# Reshaping a minibinder against an HTH asnC-type domain-containing protein

The starting design is an 83-residue minibinder that lays a strand and a helix against its target, an HTH asnC-type domain-containing protein. All structures and rankings here are computed predictions, not laboratory measurements.

Target sequence: MDQFDKKIIEALQKNGKISMAELGRSIGLSTSATSERVKKMEQEGIIKGYTVLIDGGKVGMDITAFISVPVGNMAIEAMAKMISEIPQVQECHKVTGNTCFMVKVKARNTKELEQLIDQINHVAPNTYTYLALSTAKETTWINIE

Starting design: GYKDEIEEVKREIREFGEEVSDKFVIRMVEKDGLLYFSATNKADPSKKMNIVIEASKDPADYPPILRVLRIALEILQLFVAKN

In silico complex, binder last:
């Protein structure tokens, strides 16, 4: 991955709707050369896809919580699958230490959060839920430099 | 102010624990700057939940702490009603 590829990834992370012509002008490449590099990164899986960023608070997702999920009654892979299928789960990471998974959730309200905790407790009954007081930074940005 | 409201919600949590003490153990423990809330069904100890909240004395933190304390109380009430 060369400096042109890094500049492309940086620009796309800032504006995924940027045209290949505008992107090419900003980095000193032709439209066709820029498009070929983007397509290659898509084929290689460096660029996994395109989406939108949503401010959860503005759409009624008022609660952010982190749930530590210890080793439970089922296999690790089955636990990961079950947890990952819950729509309110944004992240599910297998972590070191006594916690098996660290799970980030967004919930509309307390009732929804209790239901999420209850779902997870069926497979791992000794969970700990950490309620976020505030969020100073939340980003999808990957710093390549 | 917010400090008085925080102490009132803590009192409500203790009173709720007393109200349901025949069937549940409700605990609120402060340790290392954190408040731990737990609820356990006495007849089935595998039915339990734990909530962790910051125990800050910084007045700037009081509004969000009050919000999450009220969430903790509601979650405990929902847990008891369901179990």

The binder's strand 3 pairs with a target strand, using backbone hydrogen bonds from its N50 and V52 to target T129. Its helix 2 runs from target L133 and L131, past target T110, to salt bridges between binder K82 and target E114 and D118.

Every mutation is in the binder. Each variant is built on and compared with the working design, the highest-ranked design so far.

## Along helix 2

The first variant, P64K, replaces a helix 2 proline that rests on target L133. It ranks higher and becomes the working design. The lysine keeps that contact and also reaches target S134, although binder K48 loses touch with target N126. The longer side chain probably helps by covering more of the target loop.

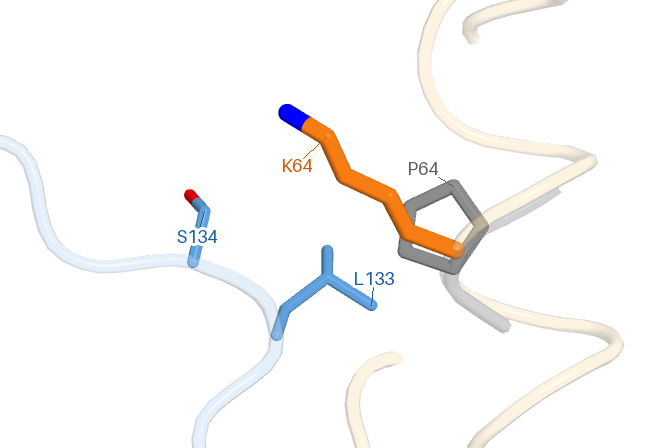
P64K beside target L133 and S134, with the old side chain in gray, the new one in orange and target residues in blue. Only one of the repeated predictions is pictured each time, with dashes for its possible hydrogen bonds; a bond that most other predictions lack is treated as absent in the text.

Farther along the helix, I75R changes an isoleucine that lies against target T110 and L113. This variant ranks far lower, and no reliable bound arrangement is predicted. A long, charged arginine is probably hard to accommodate where a compact hydrophobic side chain meets the target helix.

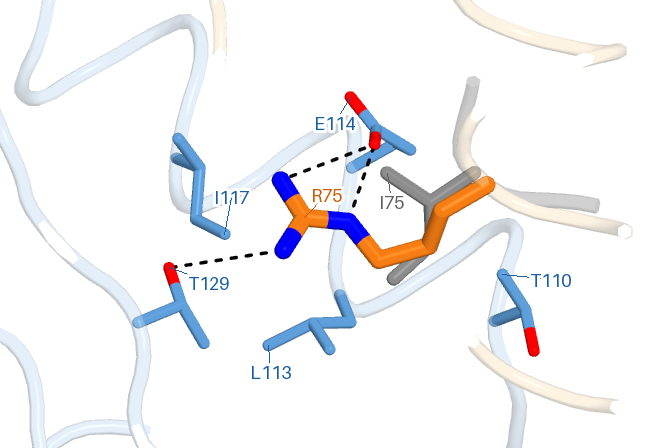
I75R with target T110, L113, E114, I117 and T129.

V68I adds one carbon to a helix 2 valine touching target L131 and L133. The result ranks lower. Isoleucine keeps target L131 but loses L133, while binder K48 regains target N126. Even this modest enlargement appears to fit the local shape less well.

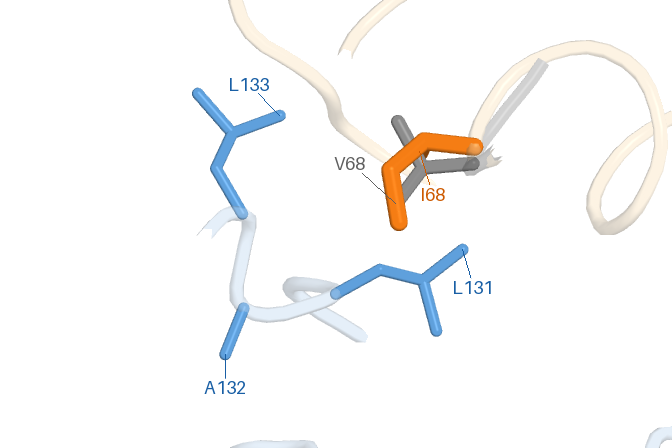
V68I near target L131, A132 and L133.

R67Q, E74Y and L78F come together on helix 2. In the working design, R67 hydrogen-bonds to the backbone of target D62, E74 touches target T110, and L78 meets target T110, K111 and E114. The combination ranks far lower and cannot be placed on the target with confidence. The new rings may crowd the target helix, or the arginine's hydrogen bond may be missed, but these effects cannot be separated.

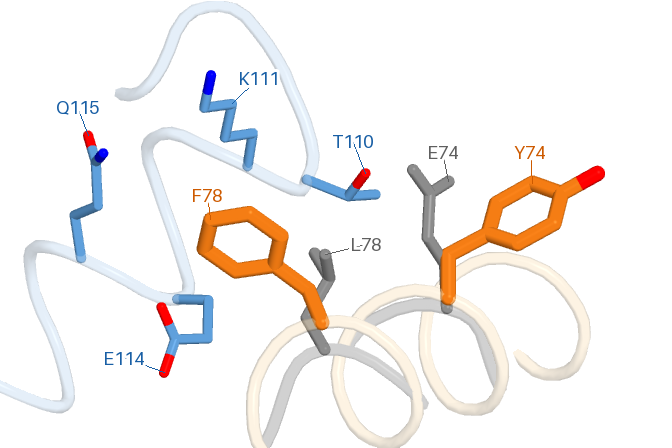
L78F and E74Y with target T110, K111, E114 and Q115.

V68Y puts an aromatic ring in place of the valine beside target L131 and L133. It ranks lower. Tyrosine keeps both contacts, touches target A132 and hydrogen-bonds to its backbone. However, binder K64 loses target S134, and binder I71 loses target I63 and L131. The ring seems to gain its own contacts at its neighbors' expense.

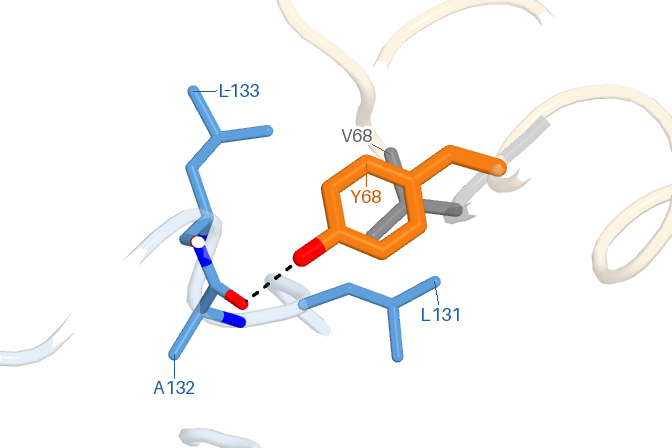
V68Y alongside target L131, A132 and L133.

## Strand 2 and the loop-facing part of helix 2

F37L alters a strand 2 phenylalanine that makes no lasting contact with the target. The ranking is essentially unchanged, so the mutation is not kept. Leucine likewise stays off the interface, which may explain the indifference, and a new contact between binder V52 and target Y128 brings no evident benefit.

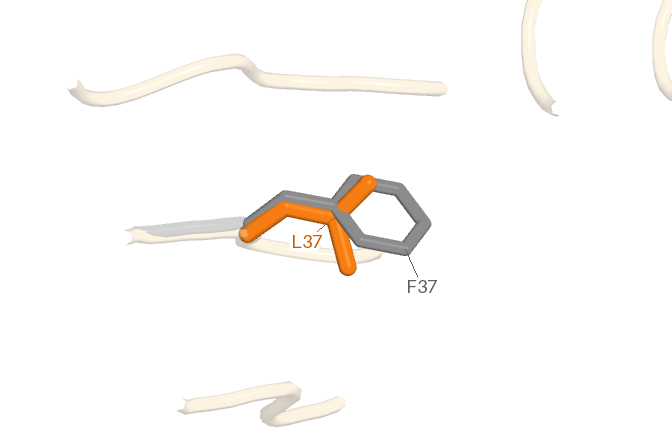
F37L, with no target residue close enough to be drawn.

V68N swaps the valine touching target L131 and L133 for a polar residue of similar size. This variant ranks higher, and V68N joins P64K in the working design. Asparagine stays against target L131 and hydrogen-bonds to the backbone of target A132. Elsewhere, binder I51 gains target T129, while binder L78 loses target T110 and K111. Tyrosine also bonds to that backbone, so the advantage probably lies in making the bond with little added bulk.

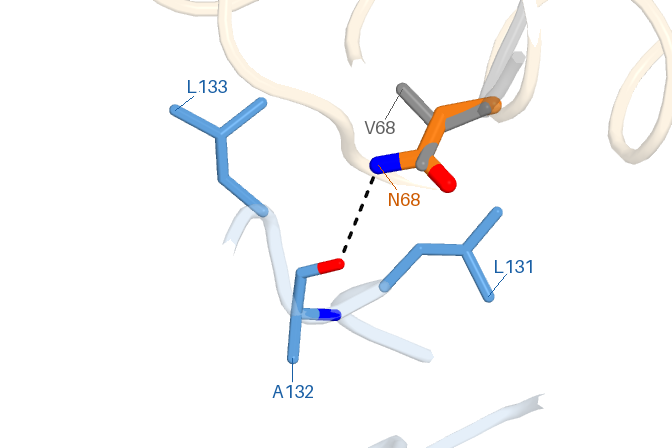
V68N next to target L131, A132 and L133.

K64W replaces the lysine spanning target L133 and S134. The variant ranks lower. Tryptophan touches only L133 on the target, as proline did, and a new contact between binder Y36 and target Y128 does not compensate. The comparison suggests that lysine's flexible reach toward target S134 matters more here than a large hydrophobic surface.

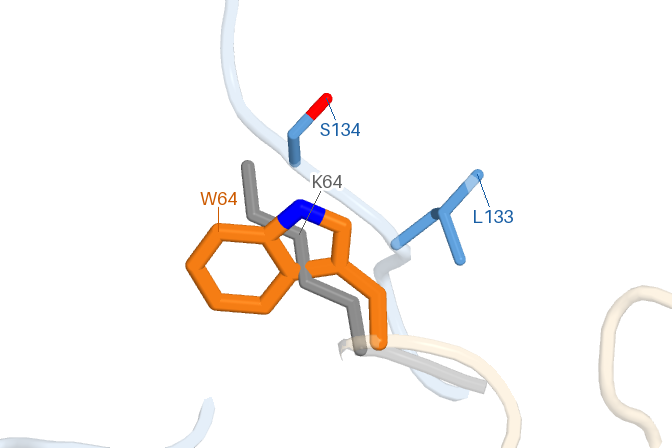
K64W beside target L133 and S134.

## The paired strands and the neighboring helix

N50D and E54L on strand 3 are combined with E74Q on helix 2. Besides pairing with target T129, N50 hydrogen-bonds to target N126 and the backbone of target T127, and leans on target Y128. E54 touches target L133, while E74 now hydrogen-bonds to target T110. The variant ranks far lower, with no dependable model of the complex. Aspartate lacks asparagine's side-chain hydrogen-bond donor, which is one plausible cause, though either of the other mutations could contribute.

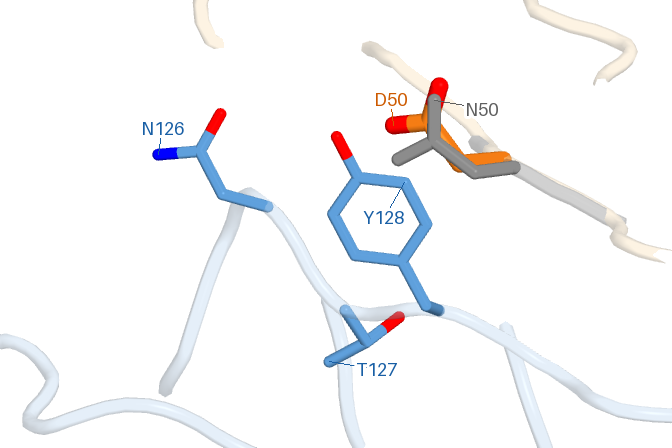
N50D with target N126, T127 and Y128.

The next variant carries N50G, I71V and F79V. N50 engages target N126 through T129, while on helix 2, I71 contacts target I63 and L131 and F79 only grazes target E114. Together the mutations rank far lower. Glycine makes backbone hydrogen bonds with target T127 and T129, and binder K48 adds one with target N126, but the asparagine's side-chain contacts are gone and binder I51 loses target T129. V71 meets target T110 and L131, and V79 remains marginal. Backbone pairing may be a poor substitute for the asparagine, although no mutation is isolated here.

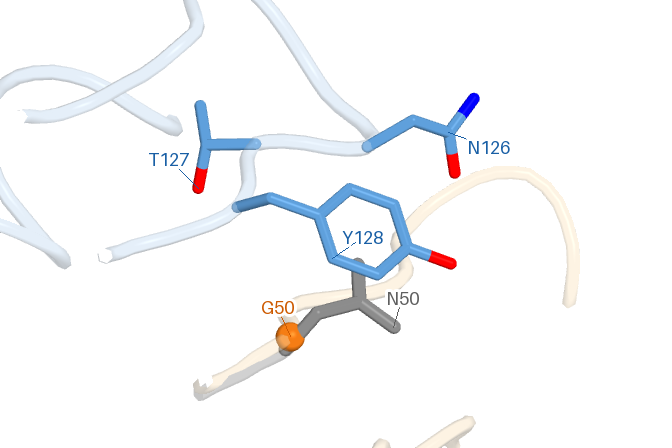
N50G near target N126, T127 and Y128.

N68F replaces the helix 2 asparagine that touches target L131 and bonds to the backbone of target A132. It ranks far lower, leaving the binder's placement uncertain. Phenylalanine has nearly the bulk of tyrosine without its hydrogen-bonding hydroxyl, so it probably crowds the site while giving up the polar contact.

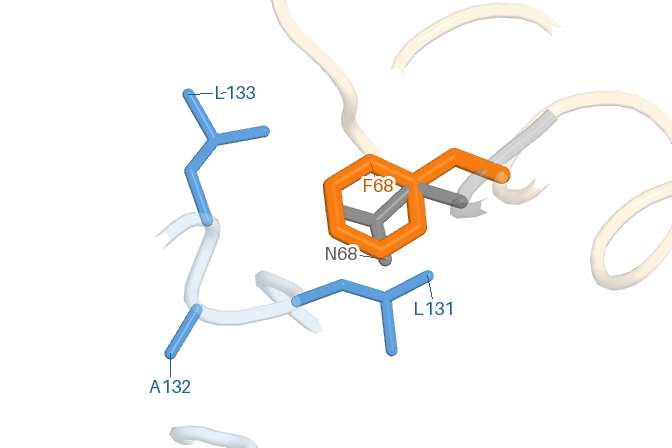
N68F with target L131, A132 and L133.

On strand 3, I51V shortens an isoleucine lying against target T129 and L131. The variant ranks about level, and isoleucine stays. Valine retains target L131 but gives up T129, suggesting that the latter contact contributes little.

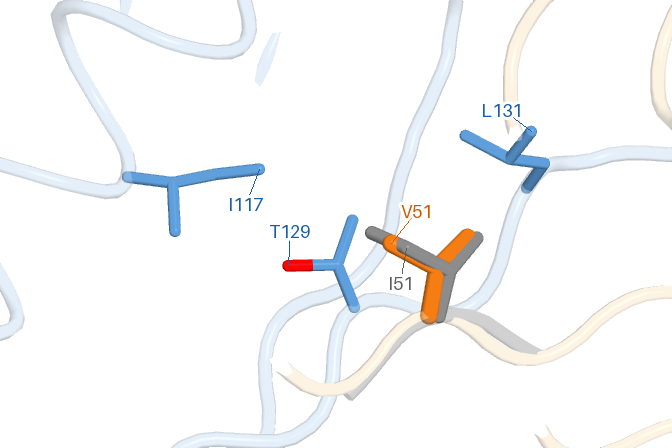
I51V among target I117, T129 and L131.

N50F changes only the asparagine that bonds to target N126, T127 and T129 and rests on target Y128. This ranks lower. Phenylalanine preserves the backbone pairing with target T129 and touches target N126 and Y128, but makes no side-chain hydrogen bonds. Binder M49 also loses target I117, and binder I51 loses target T129. Nonpolar contact apparently cannot replace the amide's bonds.

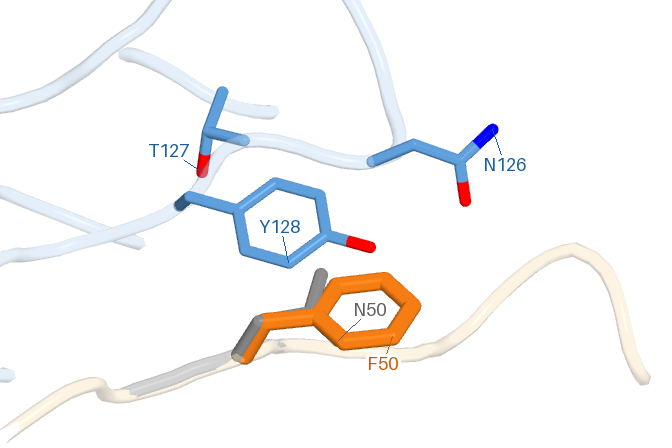
N50F beside target N126, T127 and Y128.

D61L exchanges a helix 2 aspartate that touches target L133 in the working design. The ranking holds about steady, and the mutation is left behind. Leucine touches the same residue, so this position seems to gain little from being hydrophobic.

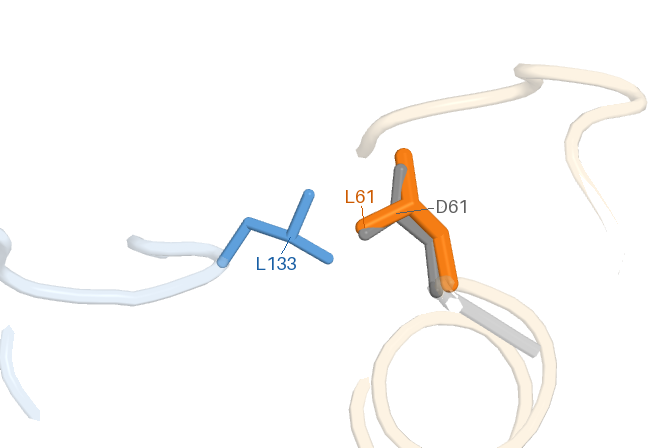
D61L next to target L133.

V52F enlarges a strand 3 valine whose backbone pairs with target T129 and L131 and whose side chain meets target Y130. The variant ranks far lower. Those interactions all persist, and both F52 and binder Y36 gain contact with target Y128, while binder I51 loses target T129. The contacts do not explain so large a drop, though the ring may fit awkwardly beside the target's tyrosines.

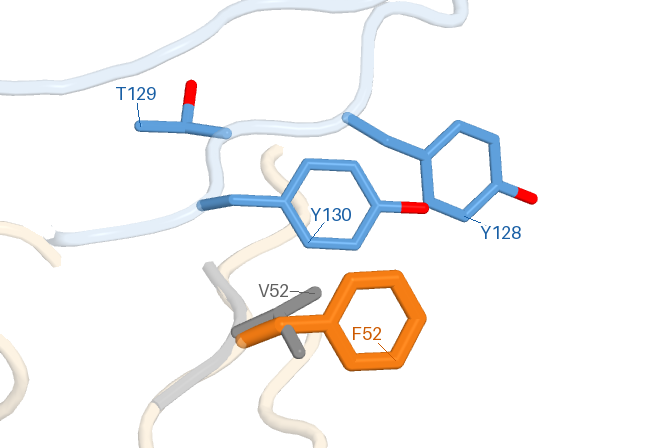
V52F with target Y128, T129 and Y130.

E18R, E54D and I71N are made together. E18 on helix 1 has no persistent target contact, E54 on strand 3 touches target L133, and I71 on helix 2 sits against target I63 and L131. The combination ranks higher and is carried forward whole. R18 remains off the interface, D54 keeps target L133, and N71 trades the isoleucine's partners for target T110. Binder L78 also regains target K111. Helix 2 may settle better against the target helix, but no single mutation can take the credit.

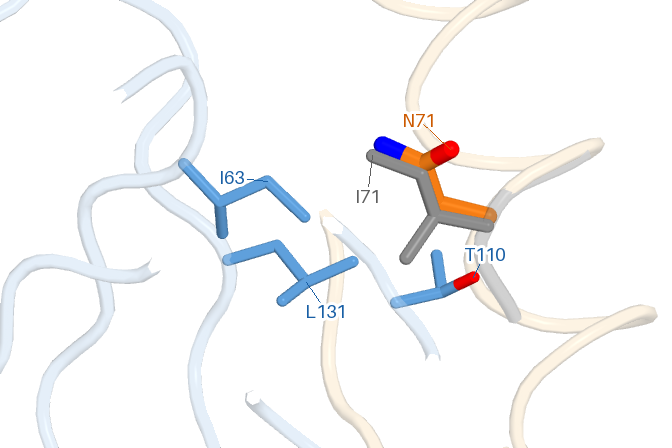
I71N among target I63, T110 and L131.

## The whole interface

The best design carries E18R, E54D, P64K, V68N and I71N. It ranks far higher than the starting design, and its interface is predicted with confidence.

Final design: GYKDEIEEVKREIREFGREVSDKFVIRMVEKDGLLYFSATNKADPSKKMNIVIDASKDPADYPKILRNLRNALEILQLFVAKN

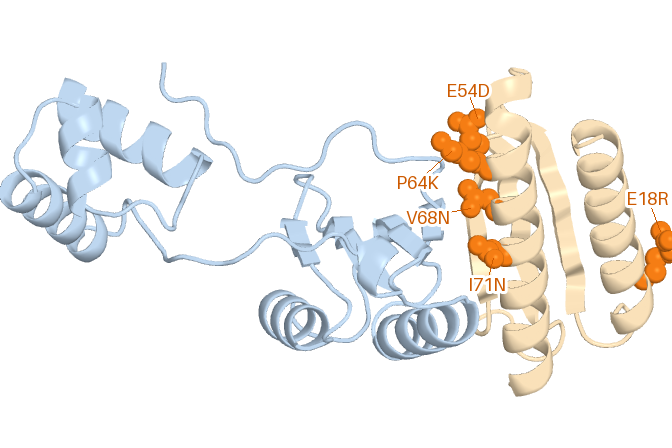
The final complex, with the target in pale blue, the binder in pale orange and side chains that differ from the start as orange spheres.

The predictions favor a binder strand that pairs with target T129 and L131 through binder positions 50 and 52. Asparagine suits position 50, where it hydrogen-bonds to target N126 and T127. Position 51 accepts isoleucine or valine against target L131, and valine fares much better than phenylalanine at 52.

On the binder's helix 2, they favor a flexible lysine at 64 reaching target S134 and a small polar asparagine at 68 bonding to the backbone of target A132. Against the target helix, the best design retains aliphatic side chains at 75 and 78 and a lysine at 82 paired with target E114 and D118. Asparagine at 71, aspartate at 54 and arginine at 18 are supported only as a set.

The predictions argue against arginine at binder position 75 and against aromatic rings at 50, 52, 64 and 68. On this target, they tend to reward well-placed polar groups and modest hydrophobic side chains over added bulk.